The target is a RiboL-PSP-HEPN domain-containing protein from Morganellaceae: MIADHIPEKEKIVMFEFMYAYARLEYCLKLKIKDQTRQTEGKNARADWGKFISDNKKIITYKDIPAGKELFDLKPKKQVFGNAGWVDINDTKNELNNIVTALKAVRNNLFHGGKELEHGFDYSPRNMKLISTSLNVIHQIIKFLKWEEDFLPIH

The starting design is a 64-residue minibinder: SDFRTDVYLEFALKMLAREKGIDAEDISDEDLEKFLEENYDEIMKIFDVFYKAFMKKIEEEEEQ

Computed backbone of the complex, before any changes:
Amino acid sequence: MIADHIPEKEKIVMFEFMYAYARLEYCLKLKIKDQTRQTEGKNARADWGKFISDNKKIITYKDIPAGKELFDLKPKKQVFGNAGWVDINDTKNELNNIVTALKAVRNNLFHGGKELEHGFDYSPRNMKLISTSLNVIHQIIKFLKWEEDFLPIH
Amino acid sequence: SDFRTDVYLEFALKMLAREKGIDAEDISDEDLEKFLEENYDEIMKIFDVFYKAFMKKIEEEEEQ
Repeated sequence: MIADHIPEKEKIVMFEFMYAYARLEYCLKLKIKDQTRQTEGKNARADWGKFISDNKKIITYKDIPAGKELFDLKPKKQVFGNAGWVDINDTKNELNNIVTALKAVRNNLFHGGKELEHGFDYSPRNMKLISTSLNVIHQIIKFLKWEEDFLPIH
Repeated sequence: SDFRTDVYLEFALKMLAREKGIDAEDISDEDLEKFLEENYDEIMKIFDVFYKAFMKKIEEEEEQ
């Protein structure tokens, strides 16, 4: 089992990241889709596109320095159809760059490996990407003052 | 189950799916539920390994 070969400290960071990412998406559902949050489905998906559009002039690398750090680490994104890995785009929308990098890290936890003969690829680089992503989440929450909704209700 | 437990269970499920060559991000909720039911023991084994590491860290921090 691959999980037996992951060091204990890294297991903890992976869990913390997955939890923090899920809480951030929960906050997006509460804060961003005001008109639809209590209507269709009631379990609406997090609207990352609207988050970016609403905040692109408000949230920059200056406000979220871990976001710049994460983008500069150049996480790659897997292309459908097992075609391989591509670079994420560098755009003038700094928040879009941050979110794109964050989503790439989250998705890479579960998508690579079949073409590479290894399951989840555990490495110092992957741990740096995950820990930096965790910092990005916390800096976003702190900047927007969403701590009350980010923490568990119970 | 609570939100934290559900997130960790989903993580363990997706980790096993990746080991079996399944892209869990592209399958339906119905297929994910079936995968959970069919592989419950293996998924819980992964969950327990990660959860025990997490709980040990929490306990060590409380002792300091």

The binder's two helices lie across a largely hydrophobic patch formed by target Met14, Phe15, Met18, Tyr19 and Phe110. Charged target residues, including Glu8, Glu16 and Arg106, line its edges.

Every structure and outcome here is computed, so a prediction rather than an experiment settles each verdict. Each trial makes one or more replacements in the template, the best design so far, and is compared with it.

Problem: Binder Arg4 rests against target Tyr19, while binder Lys14 touches target Phe110 and sits near the like charge of target Arg106. Is binding predicted to improve with R4M and K14I?

Solution: No, it is predicted to be far worse, and the variant has no reliable placement on the target. Both replacements remove a positive charge from the first helix, but their effects cannot be separated.

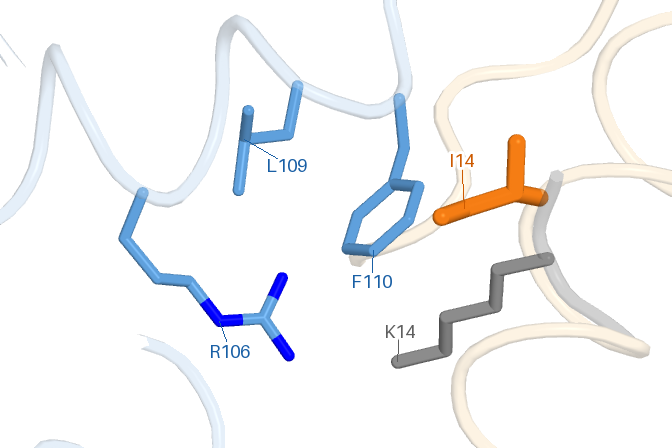
K14I by target Arg106, Leu109 and Phe110, with the designs superimposed, the old side chain gray, the new one orange and target residues blue. These views use one predicted model apiece and draw its polar contacts as dashes; the text goes by what most predictions agree on, which may be fewer bonds.

Problem: Binder Phe3 lies against target Tyr19, Ala22 and Arg23, and its neighbor Arg4 shares the Tyr19 contact. Do F3V and R4F make a better predicted binder?

Solution: No, a far poorer one, whose position is uncertain. Valine may cover too little of this target helix, and a ring moved one position along may not compensate, though either replacement could be responsible.

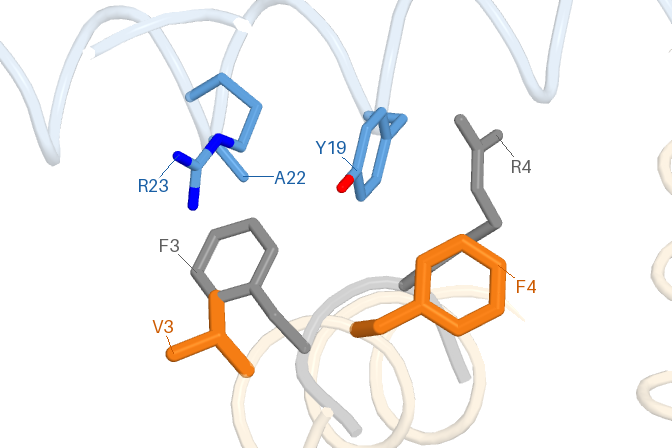
F3V and R4F beside target Tyr19, Ala22 and Arg23.

Problem: Glu10, in the binder's first helix, only grazes target Arg106. Does E10F lose or gain predicted affinity?

Solution: It loses a great deal, and no dependable pose emerges. Opposite charges attract without tight contact, so the glutamate may matter more than it appears to. The bulky ring may also fit poorly.

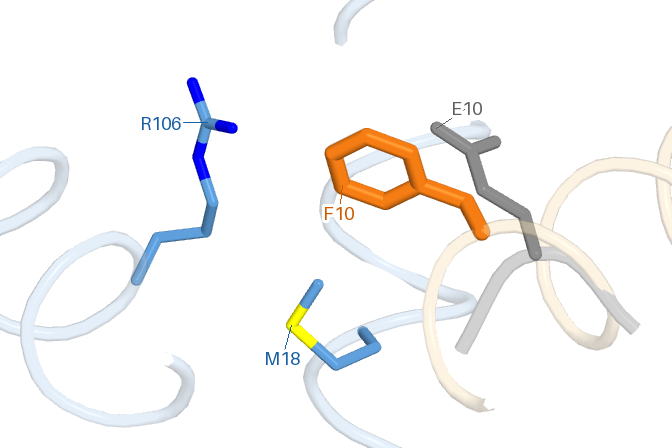
E10F near target Met18 and Arg106.

Problem: Binder Lys14 sits by target Phe110 and Arg106. In the second helix, binder Lys57 leans on target Ile12 and forms a salt bridge with target Glu16. Do K14Y and K57Y improve modelled binding?

Solution: No, it becomes far worse, with no settled arrangement of the complex. Tyrosine cannot preserve the salt bridge, a plausible cost, although this pair does not isolate it.

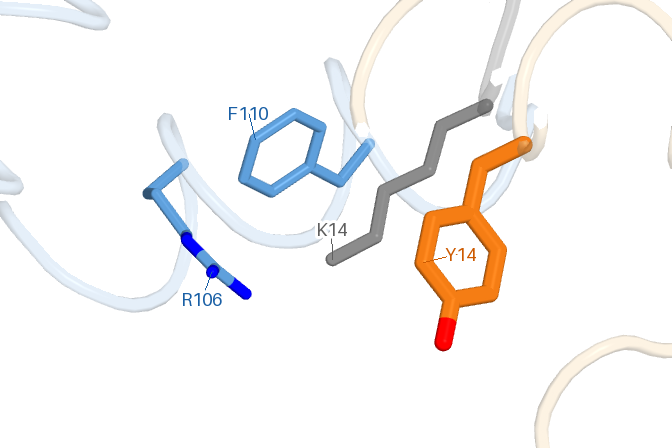
K14Y beside target Arg106 and Phe110.

Problem: Binder Met15, in the first helix, brushes target Ile6 and Phe110, and binder Val49, in the second, meets target Lys11. Is the version with M15H and V49A expected to be the better binder?

Solution: No, it is predicted to be much poorer and cannot be placed with confidence. Histidine is more polar than methionine and alanine is smaller than valine, so either could weaken hydrophobic packing.

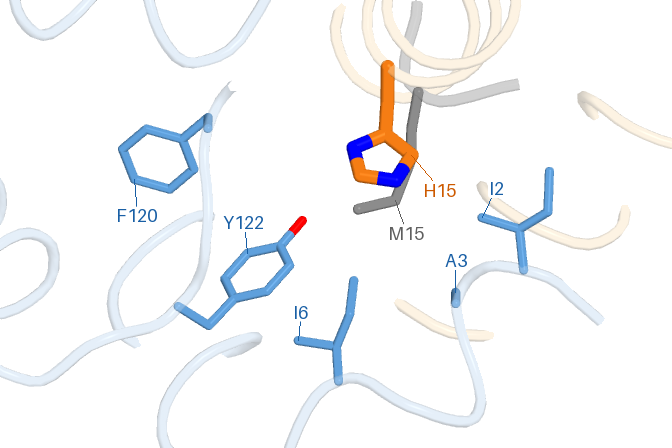
M15H among target Ile2, Ala3, Ile6, Phe120 and Tyr122.

Problem: Binder Tyr8 contacts target Phe15, and Asp23, in the binder's connecting loop, hydrogen-bonds to target His111. Does computed affinity rise or fall with Y8F and D23R?

Solution: It falls, and the new contacts are uncertain. Reversing the loop residue's charge is the more drastic chemistry, but losing the tyrosine hydroxyl could also contribute.

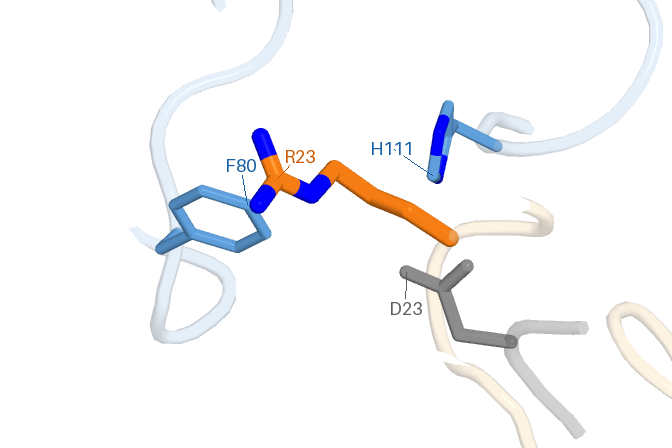
D23R near target Phe80 and His111, with the designs superimposed.

Problem: Binder Glu19 touches target Ile2 and hydrogen-bonds to its backbone, while binder Ala53 sits against target Lys11. Should we expect better binding with E19L and A53H?

Solution: No, predicted binding is far worse, without a trustworthy pose. Leucine's side chain cannot make that hydrogen bond, and histidine may crowd a space suited to alanine. Either could explain the loss.

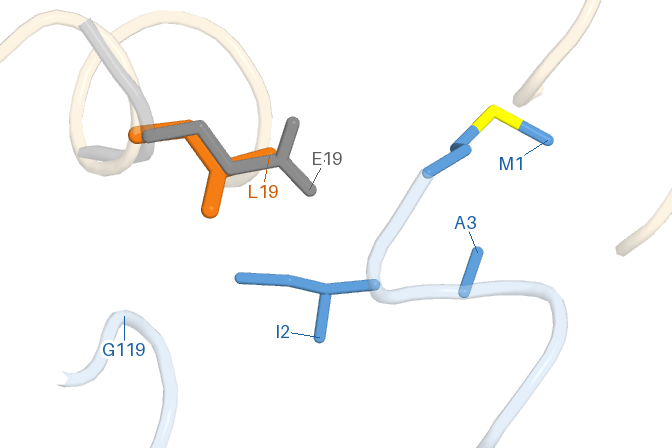
E19L by target Met1, Ile2, Ala3 and Gly119, with the designs superimposed.

Problem: Glu25, in the binder's loop, forms a salt bridge with target Arg106 and touches target His111. Does E25I make a better predicted binder than the template?

Solution: Yes, it does, and it becomes the template. Binder Ile25 nestles against target Asn107, Phe110 and His111. Elsewhere, binder Tyr51 gains contact with target Phe15, while binder Asp23 loses its hydrogen bond to target His111. The added packing probably outweighs the salt bridge, a kind of bond that often contributes little when exposed to water.

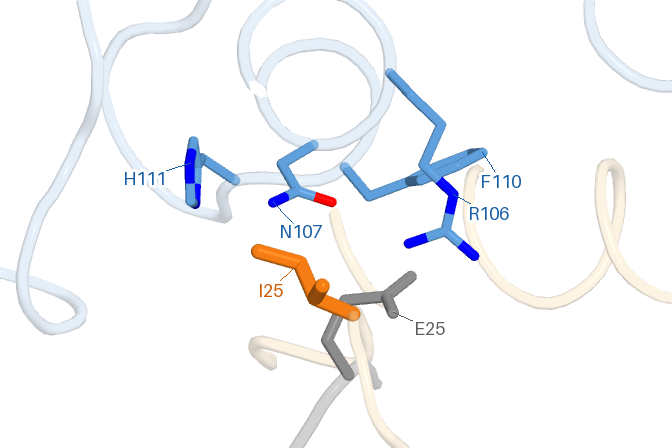
E25I among target Arg106, Asn107, Phe110 and His111.

Problem: Binder Asp2 has no consistent target contact, and binder Lys14 still touches target Phe110 close to target Arg106. Do D2E and K14A lose or gain predicted affinity?

Solution: They gain it, and both enter the template. Binder Ala14 keeps the contact with target Phe110, and the pose shifts. Binder Phe3 trades target Ala22 and Arg23 for Phe15, binder Val7 reaches target Phe15 and Tyr19, and binder Arg4 leaves target Tyr19.

Relief of charge repulsion is a likely reason, though D2E may contribute. Isoleucine and tyrosine also removed this charge in losing trials, so either small size matters or their partner replacements hid the benefit.

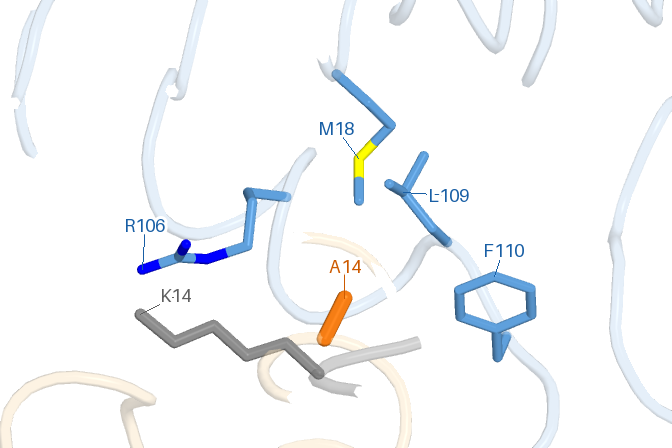
K14A near target Met18, Arg106, Leu109 and Phe110, with the designs superimposed.

Problem: Asp6, early in the binder's first helix, makes only glancing contact with target Ala22. Is modelled binding better with D6I?

Solution: No, it is far worse, and the binder's placement becomes unreliable. So light a contact does not explain the result. Aspartate might favor the start of the helix or simply suit an exposed position.

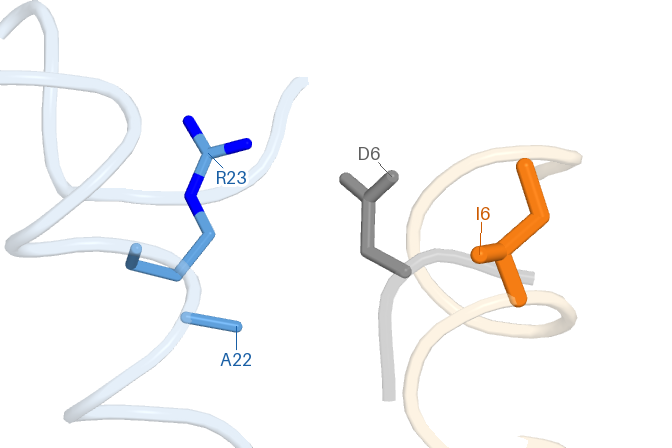
D6I beside target Ala22 and Arg23.

Problem: Binder Phe3 now rests on target Phe15 and Tyr19, and Glu42, in the binder's second helix, just reaches target Lys114. Do F3Y and E42K give a stronger predicted binder?

Solution: No, a weaker one. Binder Tyr3 keeps both aromatic partners, and binder Lys42 lies against target Leu116. These contacts show no obvious defect, so the cost could come from either the added hydroxyl or the reversed charge.

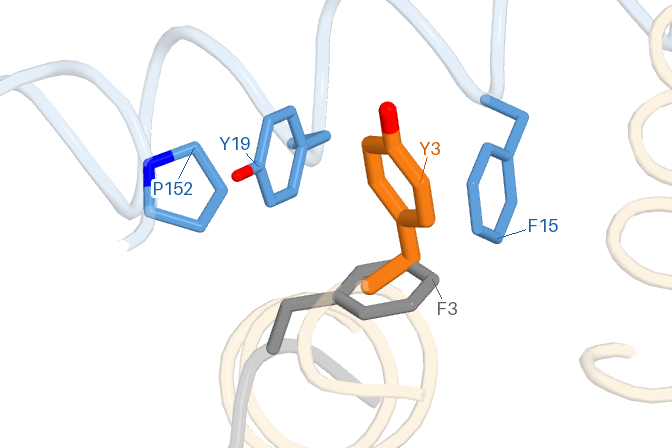
F3Y with target Phe15, Tyr19 and Pro152.

Problem: In the binder's second helix, Phe35 makes no lasting contact with the target, while Ala53 adjoins target Lys11. Which way does computed affinity move with F35L and A53L?

Solution: It drops sharply, leaving no convincing pose. Both trials that enlarge Ala53 fare badly, which suggests limited room, but neither changes it alone. Phe35 may also support the binder's own fold.

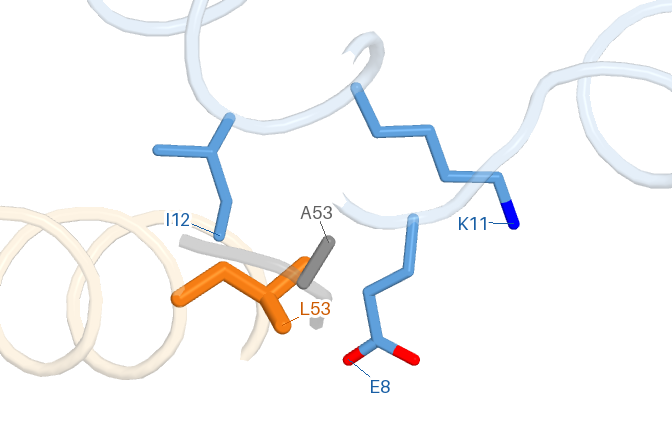
A53L near target Glu8, Lys11 and Ile12.

Problem: Binder Arg18 lies against target Trp85, Phe110 and His111 and hydrogen-bonds to the Phe110 backbone. Gly21, in the binder's loop, skims target Gln78, Val79 and Phe80. Do R18Q and G21F improve predicted binding?

Solution: No, they make it far worse, and the geometry of the complex is uncertain. Glutamine may lack the reach to replace arginine, while phenylalanine may clash or disfavor a turn that glycine allows.

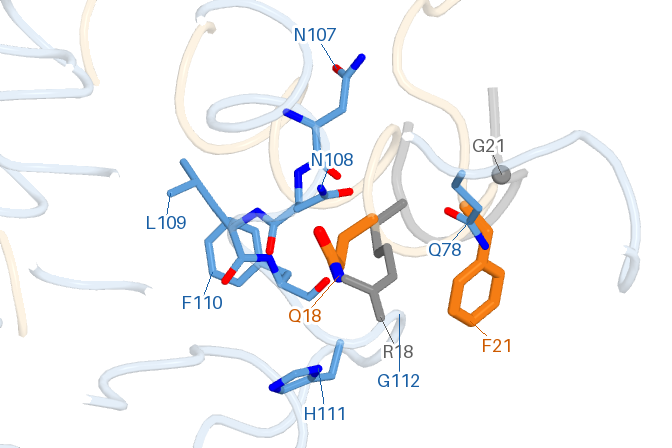
R18Q and G21F by target Gln78 and Asn107 through Gly112, with the designs superimposed.

Problem: Binder Leu13 lightly touches target Arg45 and Arg106, and binder Val49 now contacts target Ala3, Lys11 and Leu116. Is the version with L13K and V49P the better predicted binder?

Solution: Yes, and both replacements join the template. Binder Lys13 only grazes target Arg106, and binder Pro49 retains target Ala3. Binder Met15 now meets target His118, while binder Glu19 hydrogen-bonds to that histidine and touches target Gly113. Binder Val7 and Phe11 lose their contacts with target Met18 and Phe15, respectively.

Proline usually disrupts a helix, but here a small distortion might improve the fit around target His118. Neither replacement can be credited alone.

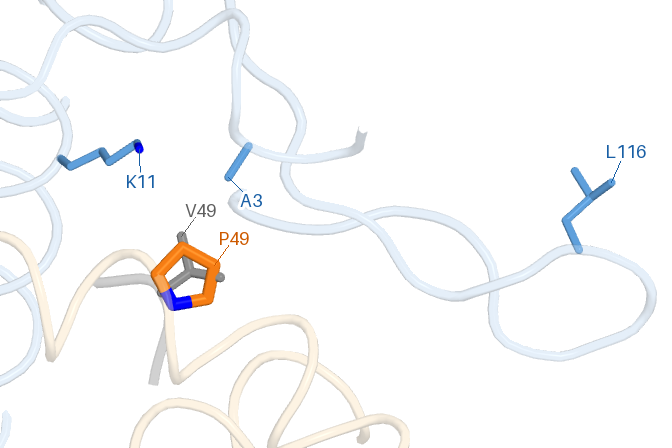
V49P beside target Ala3, Lys11 and Leu116.

Problem: Asp29, at the start of the binder's second helix, forms a salt bridge with target Arg45. Does D29P lose or gain modelled affinity?

Solution: It loses heavily. Binder Pro29 has no stable target contact, and the pose shifts. Binder Phe11 separates from target Met14 and Phe110, and binder Met15 from target His118. The salt bridge may hold the central packing in place, although proline's backbone constraints could also be responsible.

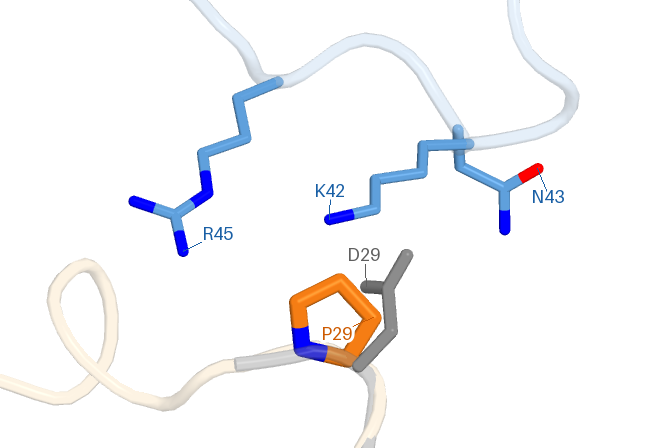
D29P near target Lys42, Asn43 and Arg45.

Problem: Binder Lys57 still lies along target Ile12 and pairs with target Glu16. Is binding expected to be better with K57Y alone?

Solution: No, it is predicted to be far worse, with no well-defined pose. Lysine probably fits because it offers a hydrocarbon stem to the isoleucine and a positive tip to the glutamate. This replacement could also account for the earlier loss alongside K14Y, though that template was different.

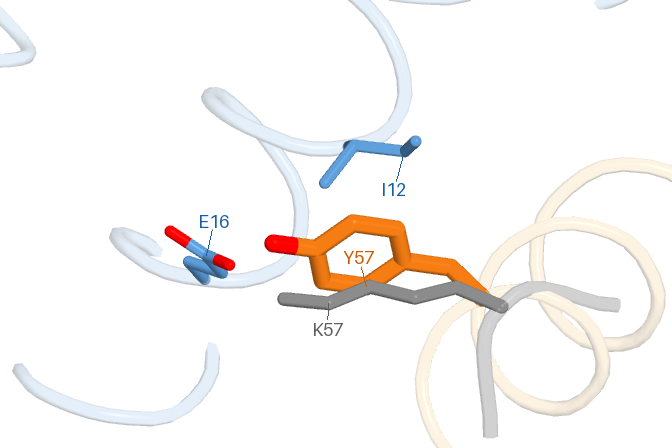
K57Y beside target Ile12 and Glu16.

The best design carries D2E, L13K, K14A, E25I and V49P. It is predicted to bind far better than the start, with a confidently modelled interface.

Its sequence is: SEFRTDVYLEFAKAMLAREKGIDAIDISDEDLEKFLEENYDEIMKIFDPFYKAFMKKIEEEEEQ

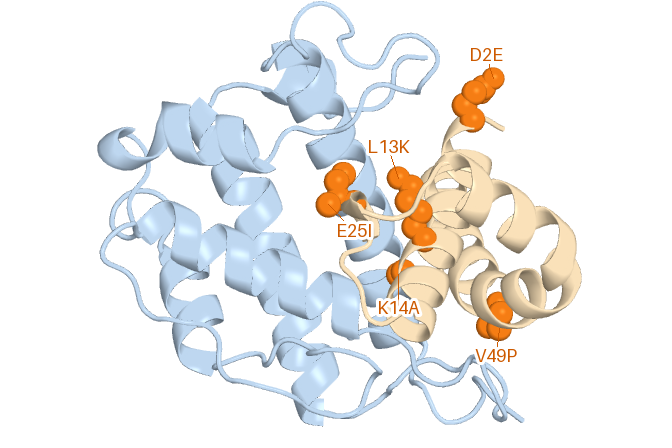
The final complex, with the target pale blue, the binder pale orange and the side chains that differ from the start as orange spheres.

So what does this target want? The predictions favor a hydrophobic, aromatic-rich center. Binder Phe3 and Val7 cover target Phe15 and Tyr19, binder Phe11 spans target Met14, Met18 and Phe110, and binder Phe47, Phe50, Tyr51 and Phe54 gather around target Phe15. Binder Met15 and Ile46 bridge target Phe110 and His118.

Around that center, they favor matched polar partners: binder Lys57 with target Glu16, binder Asp29 with target Arg45, and binder Glu10 with target Arg106. In the final model, binder Arg18 also reaches target Asn82 and Asp121, and binder Glu19 and Glu42 hydrogen-bond to target His118. Binder position 25 does better with isoleucine than with glutamate, although its final contact is a backbone hydrogen bond to target Arg45. A small neutral residue at 14 and proline at 49 look favorable, on evidence from paired replacements only.

The predictions argue against aromatic rings at binder positions 10 and 57, isoleucine at 6 and proline at 29. More tentatively, they also argue against replacing binder Arg4, shortening Arg18 or adding bulk at Ala53.